# A minibinder against an Ancylostoma cystatin domain

A tryptophan on a helix of the target, a cystatin domain protein from Ancylostoma, offers a binder both a broad aromatic face and an NH that can donate a hydrogen bond. Around it lie nonpolar side chains, strands and a loop. All structures and binding effects described here are inferred by computation, not observed.

Target sequence: MPGGIMIQDPNNPEYMIKAWKAAKKVESNGDYLMIPLKVMKAQSQVVAGMKYILEGSITPAIMATHCRKKHGGSRALYSVVIWEKPWQNFEEYTVTKIRDIAVGK

Starting binder, 88 residues: MSIEEAIEKFPEITSKEEIKEVAKAVGLNLEGEEELLEDLSKNKTDLFYLIQLNIAAKNGLEEEYEEIKNLISPKILKKAEKIIKENQ

Structure prediction before any mutation:
């Protein structure tokens, strides 16, 4: 039975760690590594285990040995939902792009 | 160590040697930076921001770089910017 949603401190390092794991699941055209920049919101919910609901900005970055002039792409806002059942060593990440973030803001 | 392996190790990094390895994986040389390494070993949030700052610099992500500067501790930022410029 799900519990109520609890507000969490997005600056707690555990959410940046989850954001880095989530960024690995954001598929790109293979030329970019996806880098979280900031966790803006973090929530949790008691379910069968824990559900974490994060919002944060992620941007592509070029980490390959190729040309340095390649544009890094655009920053975007993402939703990350993580469902953990530690007693089963289970983690499920659902990563969804909400919108692009305008350059210059 | 690969960048992907470094990212997976971030939460468990506590030693100066591990910090140097992770930094090196993203092109940041922290050899000889004992005071900075000590500060980073005590503040994981600043370690994440330092790695992100270096990546932004190497990728020309100027707006992201300025945003991360506002998030990282000023003491660490002073040392970090000098090193990042030297590694460009």
């Amino acid at each position: 039975m799900p519990g109520g949603i609890m507000i969490q401190d997005p600056n707690n390092p555990e959410y940046m760690i989850k954001a880095w794991k989530a960024a690995k699941k954001v598929e790109s055209n293979g030329d970019y590594l996806m880098i979280p920049l900031k966790v803006m919101k973090a929530q949790s919910q008691v379910v069968a285990g824990m559900k974490y609901i994060l919002e944060g900005s992620i941007t592509p970055a070029i980490m390959a040995t190729h040309c340095r002039k390649k544009h890094g792409g655009s920053r975007a806002l993402y939703s990350v939902v993580i469902w953990e059942k530690p007693w089963q060593n289970f983690e499920e990440y659902t990563v969804t792009k909400i919108r692009d973030i305008a350059v210059g803001k | 160590m690969s960048i992907e392996e470094a990212i997976e190790k971030f939460p468990e990094i506590t030693s100066k040697e591990e910090i140097k390895e992770v930094a090196k994986a993203v092109g940041l040389n922290l050899e000889g930076e004992e005071e900075l390494l000590e500060d980073l070993s005590k503040n994981k949030t600043d370690l994440f921001y330092l790695i992100q700052l270096n990546i932004a610099a190497k990728n020309g992500l100027e707006e992201e770089y300025e945003e991360i500067k506002n998030l990282i501790s000023p003491k660490i930022l002073k040392k970090a910017e000098k090193i990042i410029k030297e590694n460009q």

Each variant is built on the reference, the best design so far, and compared with it. Replacements are always in the binder.

## Around the target's W20

The first variant changes Q to M at position 52 and E to A at position 67. Q52, on binder helix 4, rests against target W20 and hydrogen bonds to the backbone of P36, while E67, on helix 5, pairs with target R75. With these replacements, predicted binding comes out weaker than for the reference. No reliable pose emerges, but neither new side chain could supply the old polar interaction, a plausible cost.

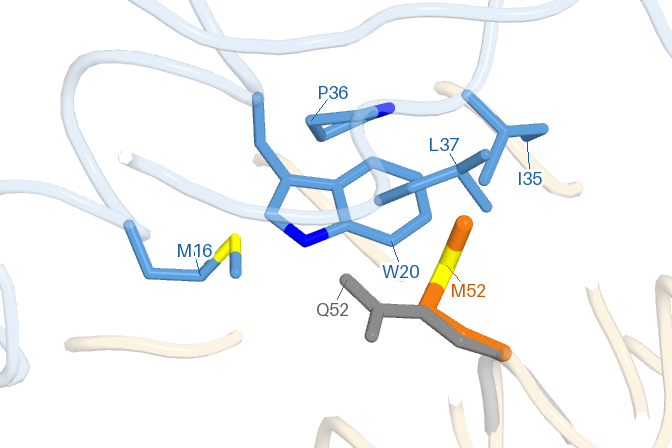
Q to M at position 52, overlaid on the earlier pose near target M16, W20 and P36, with the old side chain gray, the new one orange and target residues blue. In every panel, a dashed line is a polar contact in that particular model; some don't hold up in repeat predictions, and the text doesn't count them.

Next come F to Y at position 10, F to L at 48, Y to E at 49 and E to Y at 63. In that order, the old residues touch target W20, M16 and I17, M16 and L37 (faintly), and V103. The set is predicted to disfavor binding. The binder's placement becomes uncertain, and blame cannot be assigned, although a charge at 49 may sit badly among nonpolar neighbors.

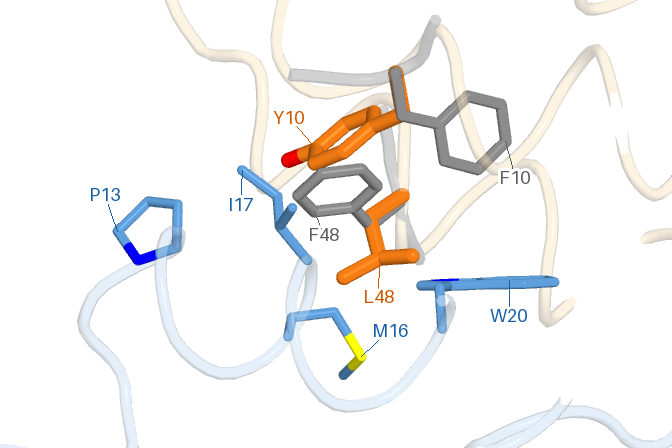
F to L at position 48 and F to Y at 10, overlaid on the earlier pose near target P13, M16, I17 and W20.

Another variant changes I to F at position 3, which lies on helix 1 against target L33 and M63, and I to N at 55, which covers target I35. The pair appears detrimental to modelled binding. No dependable arrangement is found. Phenylalanine may be too bulky here, or asparagine too polar to cover I35.

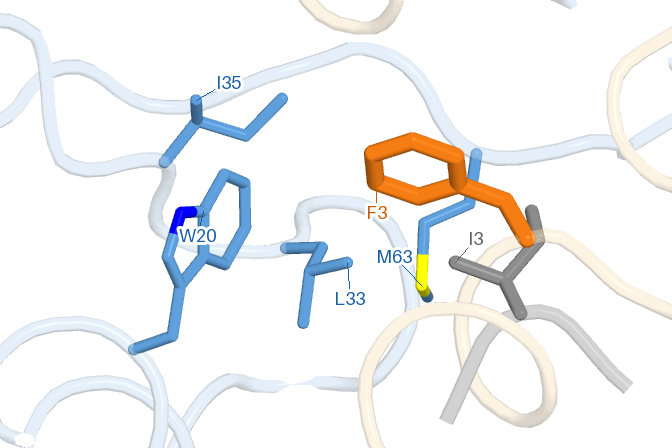
I to F at position 3, beside target W20, L33, I35 and M63.

## The rim of the site

E to L at position 8 is combined with V to A at 26. Binder E8 forms a salt bridge with target K24, and V26, on helix 2, leans on target M63. If these replacements go ahead, the reference is expected to remain the better binder. The complex is too uncertain to read, though leucine cannot pair with lysine and alanine has less reach than valine.

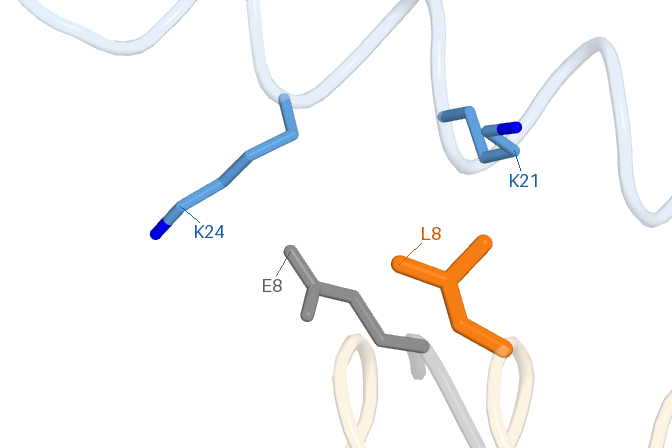
E to L at position 8, beside target K21 and K24.

At the end of helix 4, a variant changes K to F at position 58 and N to L at 59. K58 has no lasting partner, while N59 touches target A61 and I62 and hydrogen bonds to the I62 backbone. Against the reference, this is predicted to leave a poorer binder. The pose is unresolved, so the loss of the bonding amide is only a possible cause.

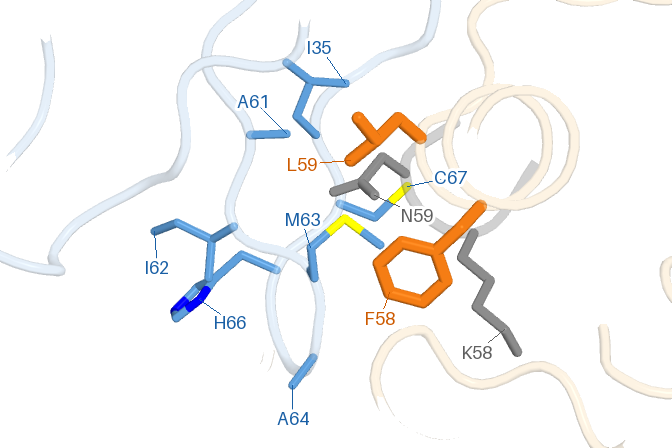
N to L at position 59 and K to F at 58, near target A61, I62, M63 and A64.

Lysine is tried twice, as F to K at position 48 and E to K at 64. F48 covers target M16 and I17, and E64 touches target L37 and forms a salt bridge with R75. Predicted binding drops, with no trustworthy pose. One lysine would meet a nonpolar patch and the other a like charge, and either could be costly.

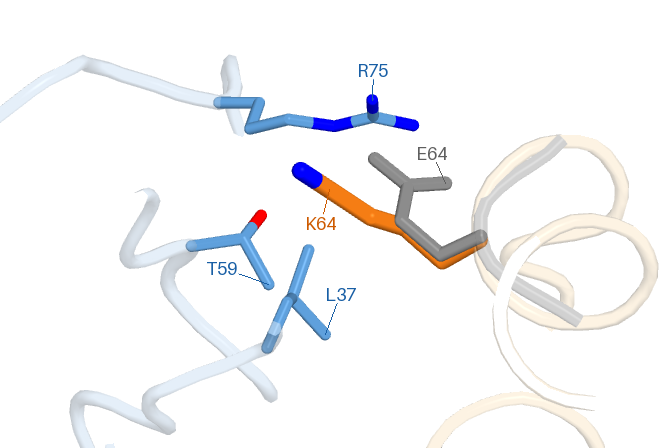
E to K at position 64, overlaid on the earlier pose near target L37, T59 and R75.

## Helix 1 and the loop at position 61

This variant changes E to Y at position 4, F to Y at 10, Y to W at 49 and L to F at 61. F10 rests on target W20. The others only graze the target: E4 at L33, Y49 at M16 and L37, and L61 at T59 and P60. With all four, predicted binding comes out much stronger, and the variant becomes the reference.

The binder shifts. Its Y4 lies against target W20, K24 and L33, its Y10 against I17, its W49 against N11, P13 and M16, and its F61 against I35, L37 and T59. Binder N59 loses its backbone hydrogen bond, and E67 now pairs with target K38. Large rings probably fill space that was loosely occupied, though no single replacement can take the credit.

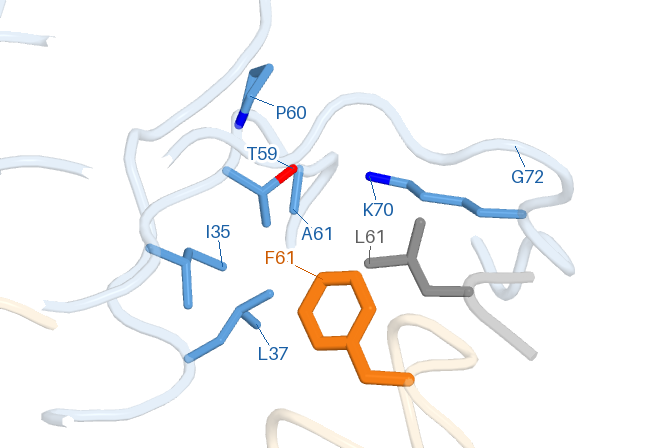
L to F at position 61, beside target I35, L37, T59 and P60.

Next are I to L at position 3, Q to E at 52, F to M at 61 and E to R at 67. I3 touches target W20 and M63, and Q52 touches M16 and hydrogen bonds to both W20 and the P36 backbone. F61 covers target I35, L37 and T59, and E67 pairs with K38. The combination is predicted to disfavor binding strongly. On the target, L3 trades M63 for L33, E52 keeps W20 but loses P36, and M61 loses I35. Binder R67 bonds to the target's L37 backbone but brings positive charge close to K38. Several of these changes could contribute.

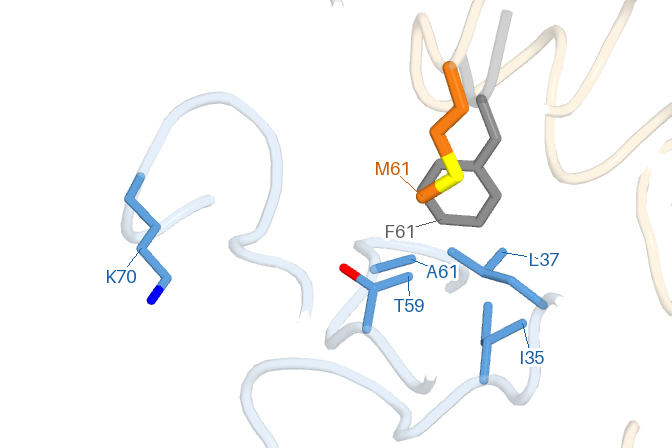
F to M at position 61, beside target I35, L37 and T59.

A smaller variant combines E to Q at position 8, which rests on target K21, with Q to E at 52, the partner of target W20 and P36. The pair appears highly detrimental to modelled binding. Binder Q8 only brushes K21, and E52 still bonds to W20 but again loses P36. A backbone carbonyl needs a hydrogen bond donor, which glutamine supplies and charged glutamate cannot. That is a likely reason, though position 8 changes too.

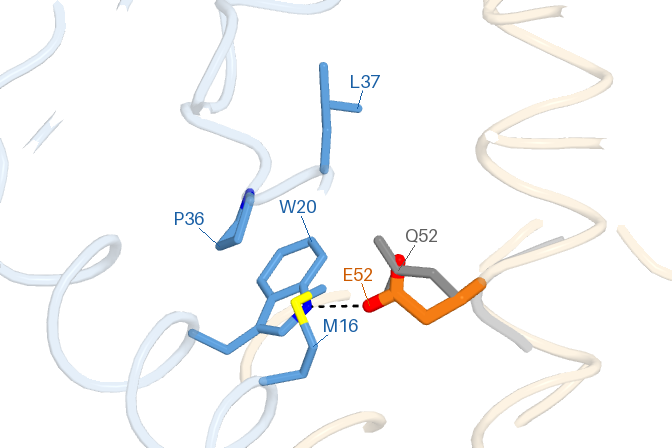
Q to E at position 52, beside target M16, W20, P36 and L37.

N to D at position 59 comes with L to F at 71. N59 now only skims target I35 and A61 to M63, and L71 touches target N11. If these go ahead, the reference is expected to be by far the better binder. Binder D59 makes only glancing contacts and F71 stays on N11, while T45 leaves target P13 and Q52 leaves M16. These modest changes do not explain so large a drop.

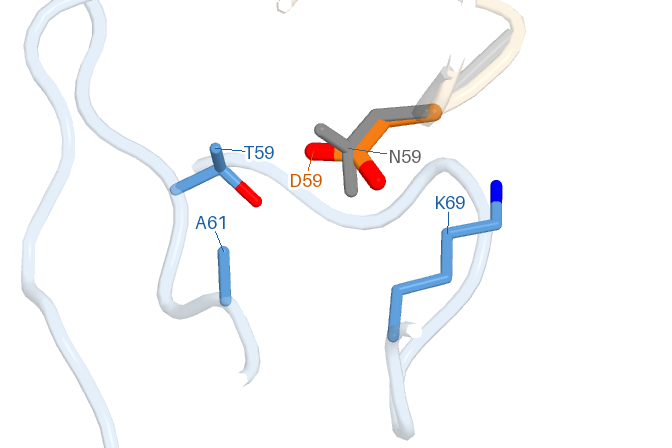
N to D at position 59, with the old binder overlaid on the new pose, near target T59, A61 and K69.

Another variant changes I to T at position 3, Y to Q at 4, G to W at 60 and E to W at 64. I3 and Y4 both touch target W20, also reaching M63 and K24 with L33 respectively. G60 grazes target C67, and E64 touches L37 and pairs with R75. Against the reference, this is predicted to leave a much poorer binder. Binder T3 loses M63, Q4 loses L33, and W60 finds little to rest on. Q4 and W64 gain hydrogen bonds to the target backbone, but these apparently cannot offset the lost packing, the R75 salt bridge and the bond from Q52 to target P36.

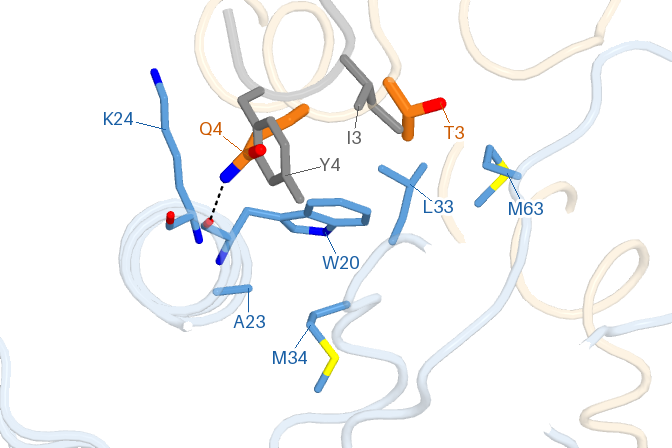
Y to Q at position 4 and I to T at 3, near target W20, K24, L33 and M63.

Within helix 1, E to P at position 8 is tried with Y to N at 10, residues that touch target K21 and I17 respectively. Predicted binding drops sharply. Binder P8 still meets K21, but N10 has no stable contact, I7 also leaves I17, and E67 loses target K38. Uncovering I17 may be costly, and proline may strain the helix.

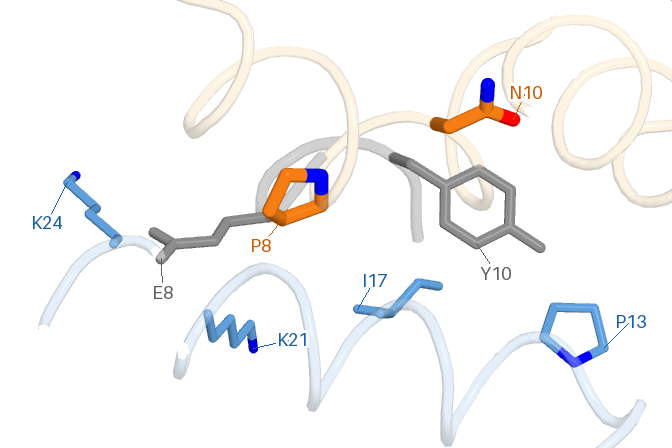
E to P at position 8 and Y to N at 10, near target I17, K21 and K24.

## Helix 4 and its neighbors

Q to L at position 52 is paired with E to D at 62. Q52 bonds to target W20 and P36, while E62 has no regular partner. With these replacements, predicted binding comes out far weaker, and no credible pose remains. Leucine's side chain can make neither hydrogen bond, which makes position 52 the likelier cause.

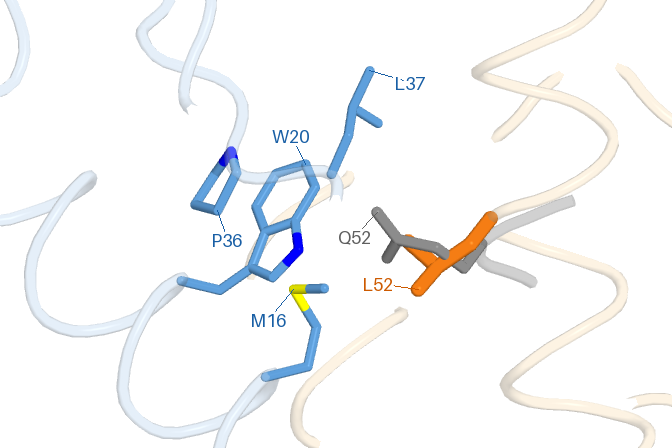
Q to L at position 52, beside target M16, W20, P36 and L37.

The next variant changes E to A at position 8, beside target K21, and F to Q at 61, over target I35, L37 and T59. The pair is predicted to disfavor binding strongly. Binder A8 loses contact and Q61 retains only L37. A flexible polar side chain probably covers these strands less well than a nonpolar ring, although the change at 8 may share the blame.

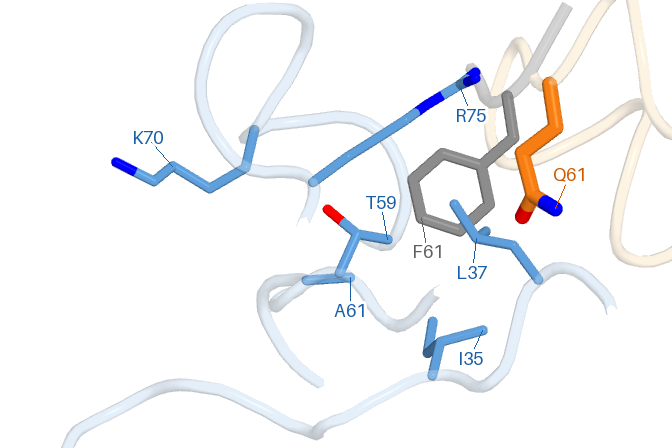
F to Q at position 61, beside target I35, L37 and T59.

E to V at position 8, again at target K21, accompanies F to W at 48, which spans target P13, M16 and I17. This appears highly detrimental to modelled binding. Binder V8 keeps K21, and W48 keeps P13 and M16 but loses I17. Tryptophan may be too bulky, and valine is a poor helix former, but the contacts alone say little.

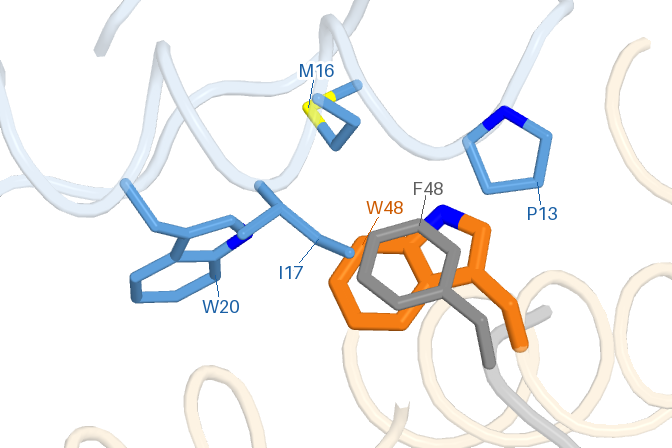
F to W at position 48, beside target P13, M16, I17 and W20.

E to K at position 12, which has no stable contact, comes with F to L at 48, on the same target patch of P13, M16 and I17. If these go ahead, the reference is expected to be outperformed, so this variant takes its place. Binder K12 finds no partner, and L48 touches P13 and M16. Binder Q52 now packs against target W20 and N59 regains its bond to the I62 backbone, while I7 and E8 lose I17 and K21.

Since L48 misses I17 just as W48 does, that contact cannot explain their different outcomes. A smaller side chain may let helix 4 settle closer. Still, K12 could contribute, and L48 also appears in an earlier losing variant, so any benefit may depend on its neighbors.

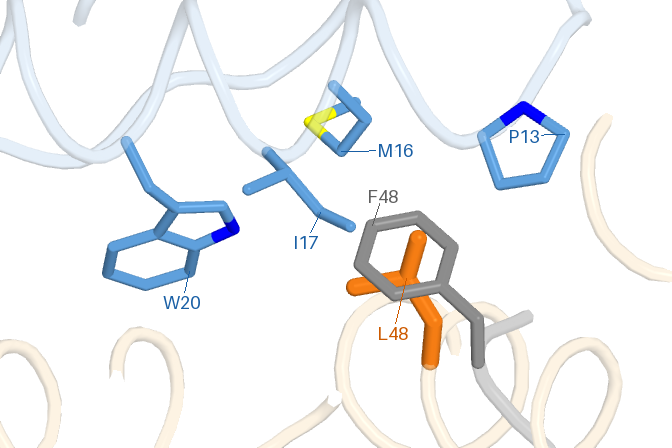
F to L at position 48, beside target P13, M16, I17 and W20.

## The target's M63 loop and the surrounding surface

V to F at position 22 is combined with K to L at 58. V22 makes no steady contact, and K58 only brushes target I62, M63 and A64. Against the reference, the pair is predicted to give a better binder, and it is carried forward. Binder L58 settles on target M63, A64 and T65, and I7 and L48 return to I17. Leucine plausibly suits this largely nonpolar loop better than lysine, though phenylalanine at 58 belongs to an earlier losing pair. F22 stays clear of the target but could act through the binder's fold.

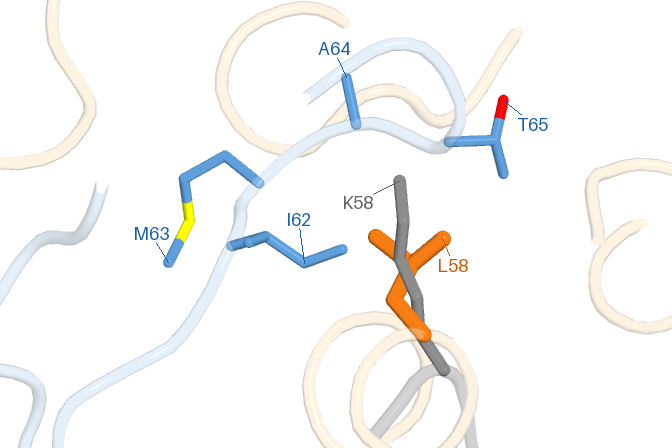
K to L at position 58, beside target I62, M63, A64 and T65.

Now Y to L at position 4, L to Y at 48, W to Y at 49 and F to Y at 61 are tried together. Y4 touches target W20, K24 and L33 and bonds to the M34 backbone. L48 covers target P13, M16 and I17, W49 covers N11, P13 and M16, and F61 covers L37 and T59. Predicted binding drops steeply. The pose moves, with binder L4 losing contact, Y48 keeping only I17 and Y49 only M16. Y61 adds a hydrogen bond to target T59, which seemingly cannot repay so much lost packing.

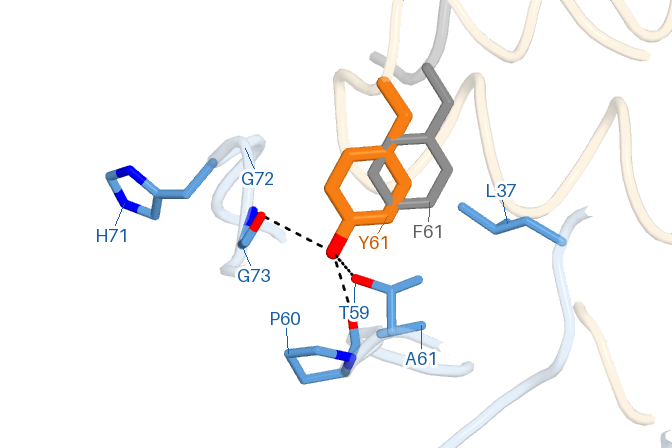
F to Y at position 61, beside target L37, T59 and G72.

Another variant changes I to L at position 3, E to P at 8, Y to K at 10 and V to R at 26. I3 touches target W20 and M63, E8 grazes K21, Y10 rests on I17 and V26 on M63. With these replacements, predicted binding comes out weaker than for the reference. The binder shifts, its L3 reaching only target L33, P8 and K10 making no lasting contact, and R26 skimming H66 and C67. Reduced cover over target W20, I17 and M63 is a likely reason.

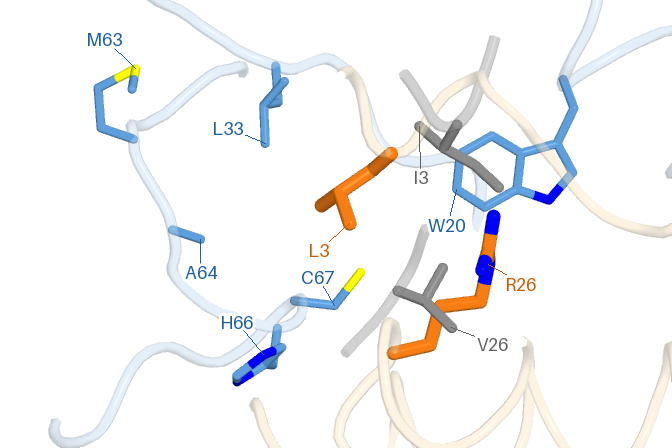
I to L at position 3 and V to R at 26, near target W20, L33, M63 and H66.

## The whole interface

The best design carries Y4, Y10, K12, F22, L48, W49, L58 and F61. It is predicted to bind far better than the starting binder, with a confidently modelled interface.

Its sequence: MSIYEAIEKYPKITSKEEIKEFAKAVGLNLEGEEELLEDLSKNKTDLLWLIQLNIAALNGFEEEYEEIKNLISPKILKKAEKIIKENQ

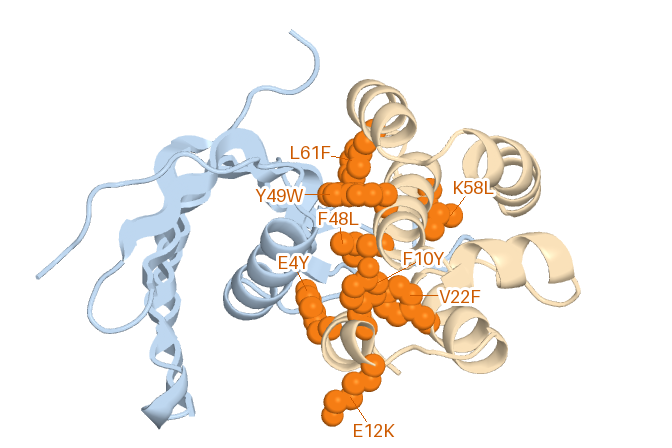
The final complex, with the target pale blue, the binder pale orange and side chains that differ from the start as orange spheres.

The predictions favor surrounding target W20 with largely nonpolar side chains, here binder I3, Y4, I7 and I55, alongside a glutamine at 52 that hydrogen bonds to both W20 and the P36 backbone. Every variant that replaces this glutamine fares worse. For the target's N11 to I17 stretch, they favor aromatic rings at binder positions 10 and 49 and a compact leucine at 48.

The target's M63 loop is best served in these models by aliphatic residues at binder positions 3, 26, 55 and 58, with backbone hydrogen bonds from G27 and N59. Phenylalanine at 61 suits target L37 and T59, and glutamates at 64 and 67 complement target R75 and K38.

The predictions discourage positive charge at 64 or 67, a charged residue or a larger ring at 48, and polar replacements that uncover nonpolar target surface. Variants that replace E8 also fare worse, although the best design barely uses it for contact. Because every variant combines replacements, these preferences are inferences from the pattern as a whole.